How does a small helical protein grip a surface that offers exposed backbone, charged side chains and nonpolar patches side by side? Every polar group it covers gives up water and needs a new partner, and every nonpolar patch needs a side chain of suitable shape. That was the problem posed by a site on a cupin from Halogranum, made of loops and stretches of strand.

The target sequence: MLGASVPVTAMIAEPEDEPVAEVDSPEGFDVEVLSRHATFPDGIAAKFRIKYAESDKVTNSNLPVDASSVIVAKVTWQPEGTSGWHTHPGPVIVSITEGELELINELDRVVRTYTAGEAFIDPGQGNVHIASNSSETDIAVAYATFLGVPDGAPATVWVPPVNC

The starting design, an 84-residue minibinder: SKEEKKRKRKRYKKFLKLFMKQMKENVEEDIEYLKEELEEEGGDEEAKKKLEEYKKELEKQFKRIEKHFKSEKKELEEEDEELQ

Here is the predicted structure of the unmutated complex.
Amino acid sequence: MLGASVPVTAMIAEPEDEPVAEVDSPEGFDVEVLSRHATFPDGIAAKFRIKYAESDKVTNSNLPVDASSVIVAKVTWQPEGTSGWHTHPGPVIVSITEGELELINELDRVVRTYTAGEAFIDPGQGNVHIASNSSETDIAVAYATFLGVPDGAPATVWVPPVNC
Amino acid sequence: SKEEKKRKRKRYKKFLKLFMKQMKENVEEDIEYLKEELEEEGGDEEAKKKLEEYKKELEKQFKRIEKHFKSEKKELEEEDEELQ
Repeated sequence: MLGASVPVTAMIAEPEDEPVAEVDSPEGFDVEVLSRHATFPDGIAAKFRIKYAESDKVTNSNLPVDASSVIVAKVTWQPEGTSGWHTHPGPVIVSITEGELELINELDRVVRTYTAGEAFIDPGQGNVHIASNSSETDIAVAYATFLGVPDGAPATVWVPPVNC
Repeated sequence: SKEEKKRKRKRYKKFLKLFMKQMKENVEEDIEYLKEELEEEGGDEEAKKKLEEYKKELEKQFKRIEKHFKSEKKELEEEDEELQ
């Protein structure tokens, strides 16, 4: 400033617009669609409320009536493979059938591990997570049921990485 | 084809608009649930602090993702103008 005192409010700079971070691509992550866009004939409405017993955090996901469809896919992670950070249009129910996955949700940053015979629910709808196979040798396989994916929309929407 | 690309972009932009609306509604519902739990707990100071921190994390997550999708939608609109 021109030798004059800067008012306290003038010294508090507004944050500059940060550039939007680039989306990381998945690596060693394969999705094989087994059933595409099966629709509910009955006009179903549903709400998922997900709370982990060890956490105070709760997430919600709504199954929209008009976009209610079901996609079933087989998902394979190669050794050290990762989904990348992503969300979904609606909830996804994931059943592990082979190997081991590590899941991190942006909201609580807890590392959760799932092995064959176990399952988790991904609320989607802006709830961001990453699922990775930390094994250096073994594949991981899961079957995912995607709910509420609109016709013509992607089942998975990648987003910029979460900073830890 | 050029026409197929235009249709895919139009559907994706429509999806993004609906998706951002759903995300906002979900965050609002999560916050409302937190307020109800706080009232039910009777105002414990530790519980209030945890819930306020959780609310801040929800809002941070929403704003980060909203910024990303707004930028993506803007890029698609600019590409459409260039294709005219």

All structures and outcomes here were computed, with a prediction model's assessment of the interface standing in for an assay.

The binder began with two helices against the site. Helix 1 laid F15 and F19 around the target's P89 and offered N26 and D30 to the strand at N60. Helix 2 ran past the target's L107, E106 and V159. Each variant was compared with the parent, meaning the best design up to that point.

## Variant 1: E57F

E57F, in helix 2, was predicted to diminish binding greatly. The binder's glutamate had only grazed the target's L107, whereas phenylalanine packed against both L107 and E106. The binder's Q61 gained a hydrogen bond to E106, but its L58 lost hold of L107. Perhaps the bulky ring disturbed packing that was already in place. The parent was kept.

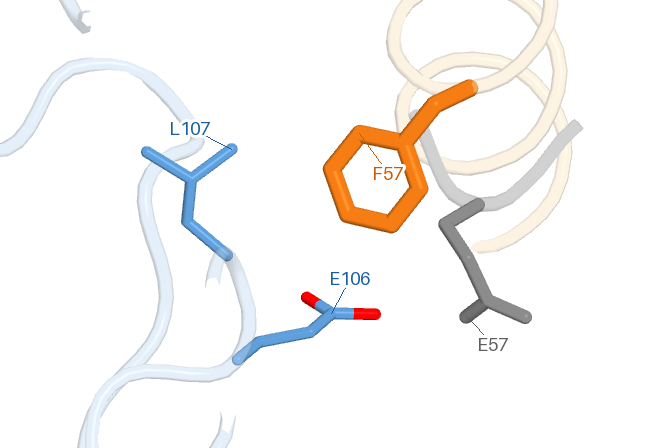
E57F beside target E106 and L107, with the old side chain in gray, the new one in orange and target residues in blue. Only one of the repeated predictions is pictured each time, with dashes for its possible hydrogen bonds; only those that persist from model to model count as bonds in the text.

## Variant 2: E29Y

With E29Y, in helix 1, computed binding stayed about level. A salt bridge to the target's K47 gave way to a hydrogen bond with R49 and packing on N60. That looked like an even trade, and the parent stayed.

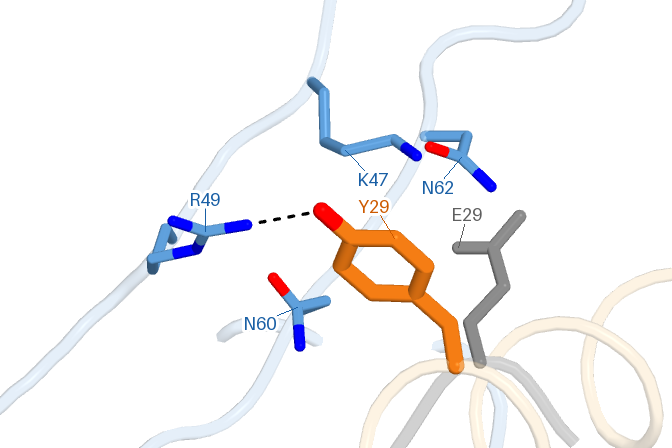
E29Y with target K47, R49, N60 and N62.

## Variant 3: R64K

The calculation strongly disfavored R64K, in helix 2. Arginine had made a salt bridge to the target's E106 and a hydrogen bond to the backbone of P160. Lysine keeps the charge but lacks the broad guanidinium group that can serve two partners at once. That may have mattered, although the model could not place this variant reliably, so its contacts were unknown. Arginine remained.

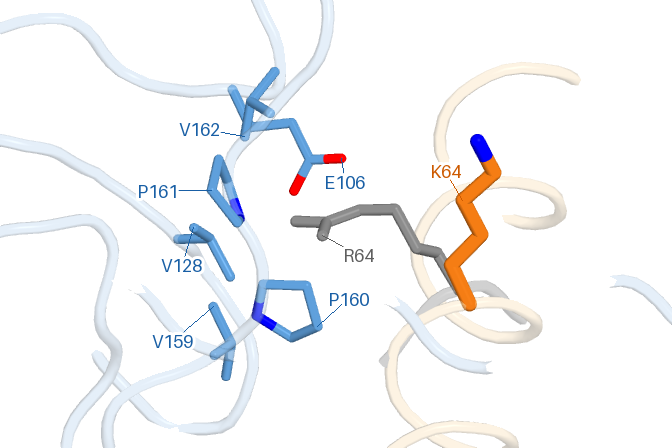
R64K laid onto the parent's pose, near target E106, V159 and P160.

## Variant 4: E57L

E57L ranked about the same as the parent. Leucine merely brushed the target's K57 and L107, while the binder's I65 picked up target G126 and its H68 bonded to the backbone of W158. Since leucine was tolerated, the trouble with phenylalanine probably lay in its size or shape more than in the lost charge. The replacement was not adopted.

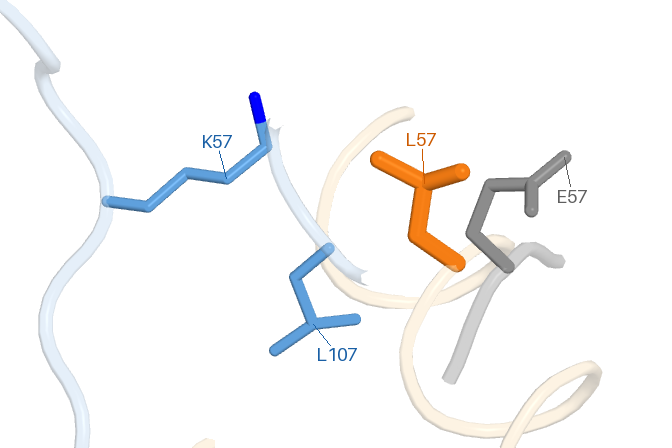
E57L next to target K57 and L107.

## Variant 5: I65L

I65L, in helix 2, was predicted to boost binding. Isoleucine had packed on the target's V128 and V159, and leucine kept both while also reaching G126. Leucine branches farther from the backbone and suits helices well, which may have given a better fit.

Elsewhere, the binder's F15 gained target P150, its K50 lost a salt bridge to D56, and its H68 slipped off V159. This variant became the parent.

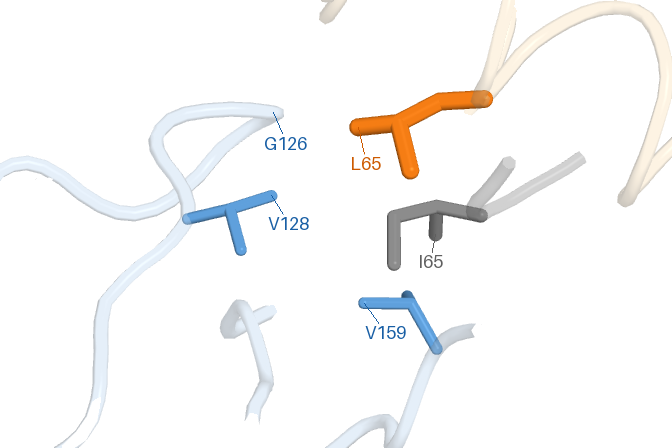
I65L among target G126, V128 and V159.

## Variant 6: E72Y

Computed binding hardly moved with E72Y, farther along helix 2. The glutamate had no lasting partner, and tyrosine only skimmed the target's E18, P19 and V20, presumably too lightly to help. The binder's F15 also let go of target P150. The parent was unchanged.

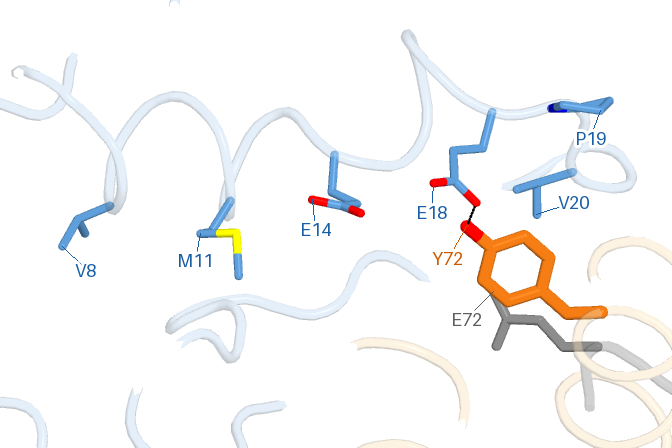
E72Y near target E18, P19 and V20.

## Variant 7: Q22V

By the model, Q22V in helix 1 was about as likely to bind as the parent. Glutamine had rested on the target's P64, and valine rested on Q125 instead. One packing contact apparently substituted for another, and glutamine stayed.

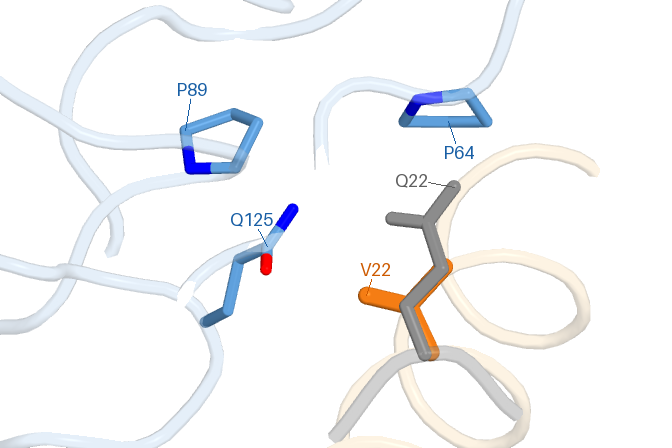
Q22V with target P64, P89 and Q125.

## Variant 8: R64K

R64K, now in the parent carrying L65, ranked lower. Lysine held the salt bridge to the target's E106 but not the hydrogen bond to the P160 backbone. The binder's Q61 also lost its backbone partners, G126 and V128, and its F15 left P150. Together, the two lysine variants suggested that positive charge alone was insufficient and that arginine helped by linking two target loops. Arginine was retained.

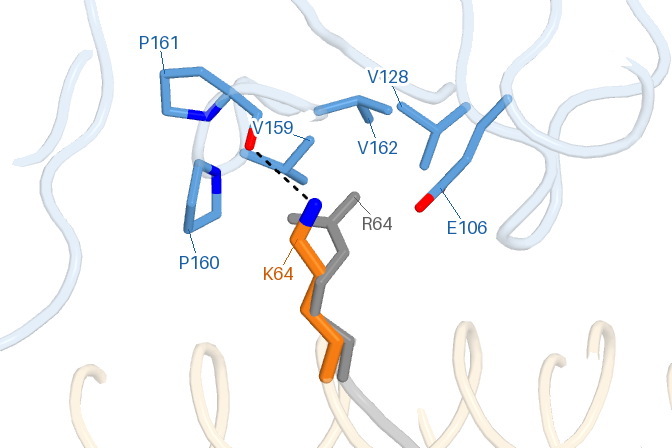
R64K with target E106, V128 and P160.

## Variant 9: F19Y

Computed binding went down sharply with F19Y, in helix 1. Phenylalanine had packed on the target's T87, H88, P89 and Q125. Tyrosine kept all of these and added hydrogen bonds to T87 and to the backbone of H88 and G126.

Why would that hurt? The binder's M23 lost target Q125, its N26 lost the N60 backbone, and its F15 lost P150. Accommodating the hydroxyl may have shifted the helix, and burying a polar group also costs its bonds to water. The parent stood.

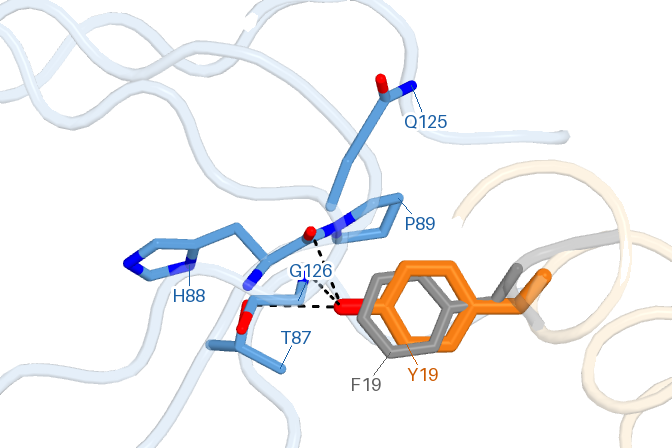
F19Y among target T87, H88, P89, Q125 and G126.

## Variant 10: Y33S

The calculation favored Y33S, in helix 1. Tyrosine had lain against the target's R49 and V58, while serine kept V58 and made a hydrogen bond to N60. The binder's E37 now formed a salt bridge with R49, its L34 packed on D56, and its Q22 on Q125. In exchange, its F15 left target P150 and its Y54 left L107.

Removing the ring plausibly let the helix settle against the strand and opened R49 to a charged partner. This became the new parent, carrying both S33 and L65.

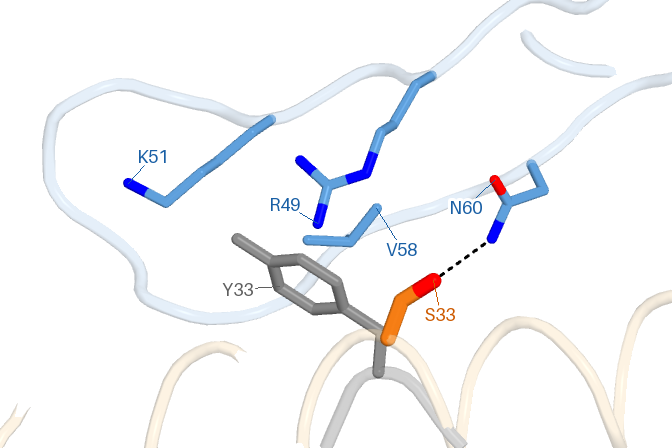
Y33S with target R49, V58 and N60.

## Variant 11: K74R

K74R, in helix 2, left predicted binding essentially unchanged. Neither side chain made a persistent contact with the target, so arginine's extra bonding capacity seemed to go unused. Lysine stayed.

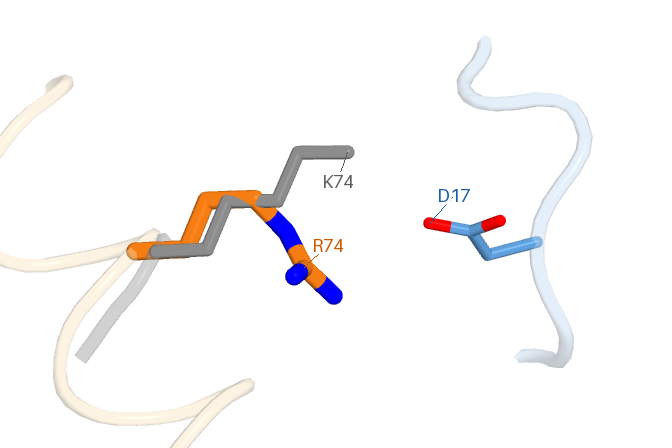
K74R in the vicinity of target D17.

## Variant 12: E57L

In the parent with S33 and L65, E57L again ranked about level. Leucine, like glutamate, only grazed the target's L107, so the added nonpolar surface appeared to find little to cover. It was not carried forward.

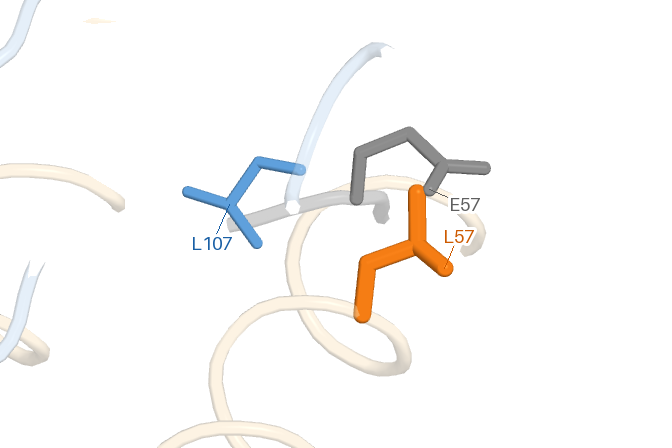
E57L beside target L107.

## Variant 13: Q61M

The model had no clear preference for or against Q61M, in helix 2. Methionine preserved glutamine's packing on the target's E106 and L107 but could not keep its hydrogen bonds to the G126 and V128 backbone. Meanwhile, the binder's Y54 took over from L58 on L107. Those hydrogen bonds seemed dispensable, though the parent kept its glutamine.

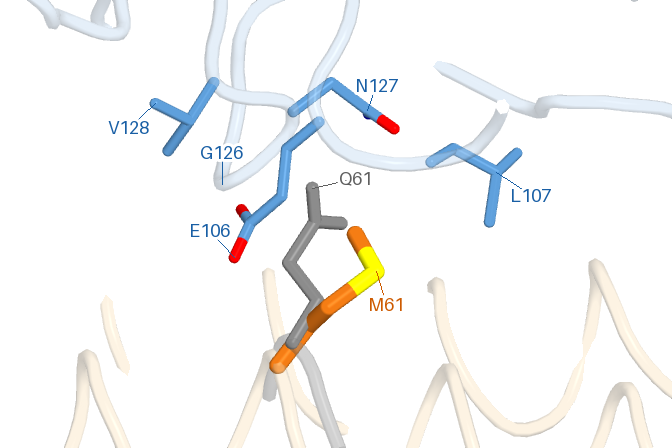
Q61M with target E106, L107, G126 and V128.

## Variant 14: E41N

E41N, in helix 1, made little difference to computed binding. Glutamate had sat near the like charge of the target's D56, and neutral asparagine just brushed that residue. Any repulsion was probably weak, perhaps screened by water. The replacement was dropped.

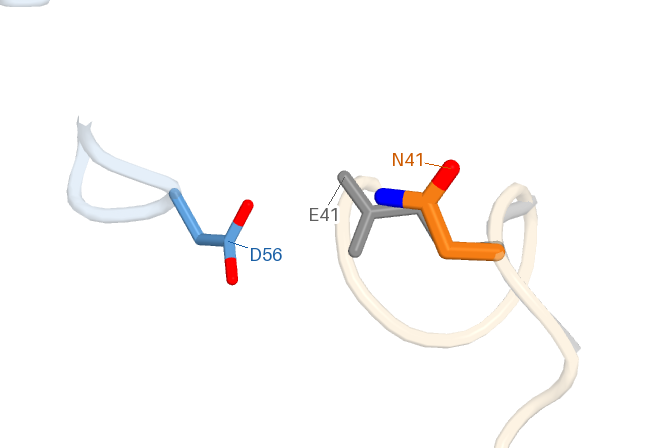
E41N near target D56.

## Variant 15: Q61K

Q61K ranked on a par with the parent. Lysine still packed on the target's E106 and L107, and it exchanged glutamine's hydrogen bonds for one to the E106 backbone, while approaching the like charge of R109. The binder's E29 gained a backbone hydrogen bond to target N60. As with methionine, a long side chain that maintained the packing seemed sufficient. The parent was retained.

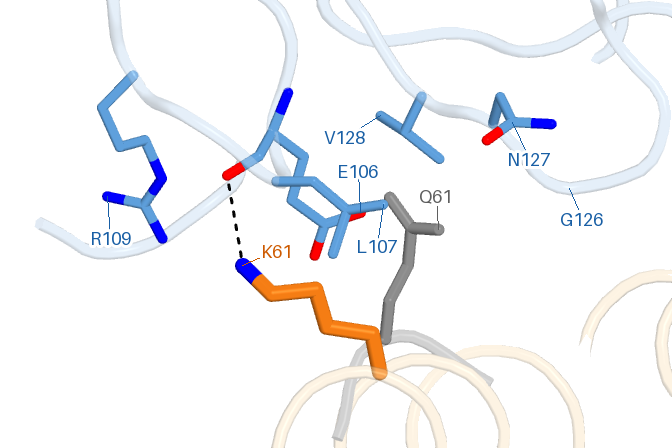
Q61K with target E106, L107, R109, G126 and V128.

## Variant 16: F19L

With F19L, predicted binding held roughly steady. Leucine kept the target's Q125 but gave up T87, H88 and P89. The binder's M23 lost Q125, and its F69 gained V159. The contacts did not readily explain why so much packing could go, but the position evidently tolerated a smaller nonpolar residue better than an added hydroxyl. Phenylalanine stayed.

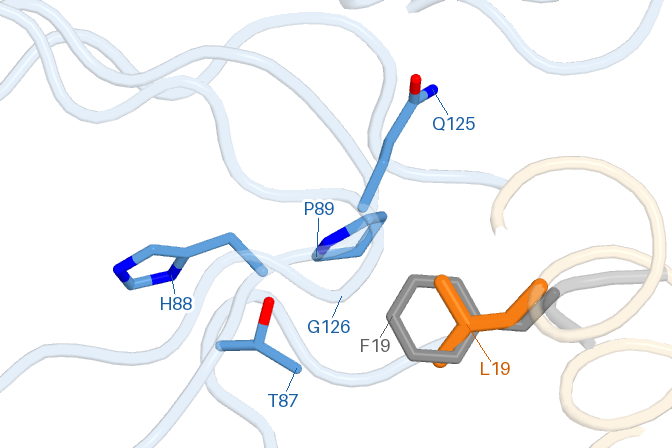
F19L among target T87, H88, P89 and Q125.

## The resulting design

The best design combined Y33S/I65L. It ranked far higher than the start, and its interface was predicted with confidence.

Its sequence: SKEEKKRKRKRYKKFLKLFMKQMKENVEEDIESLKEELEEEGGDEEAKKKLEEYKKELEKQFKRLEKHFKSEKKELEEEDEELQ

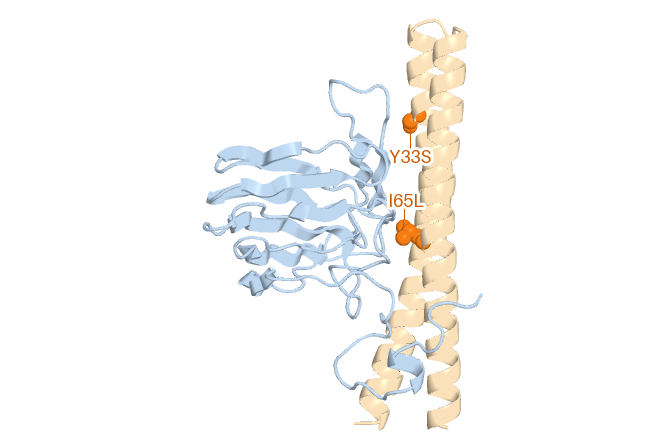
The final complex, with the target in pale blue, the binder in pale orange and the side chains that differ from the start as orange spheres.

## What this target asked of a binder

The predictions favored a nonpolar core in which the binder's F15, F19 and M23 covered target residues around P89 and Q125, while its Y12 and F69 met P154 and V157. Along the target's strand, the binder's N26 and D30 supplied hydrogen bonds and its E29 and E37 paired with K47 and R49. On helix 2, K50 paired with target D56 and Y54 bonded to the V58 backbone. Of these binder positions, only 19 and 29 were varied, so the importance of the others was inferred from the structure.

The clearest computed preferences were for small, polar serine over tyrosine at binder position 33, leucine over isoleucine at 65, and arginine over lysine at 64, where it joined target E106 and P160. Position 19 accepted nonpolar phenylalanine or leucine, and 61 accepted each long side chain tried. The replacements at 22, 29, 41, 72 and 74 offered no clear gain.

The predictions argued against a hydroxyl on the ring at 19, phenylalanine at 57 and lysine at 64. The first two added contacts of their own and still ranked far lower, so on this surface the model appeared to favor side chains that fitted without unsettling their neighbors.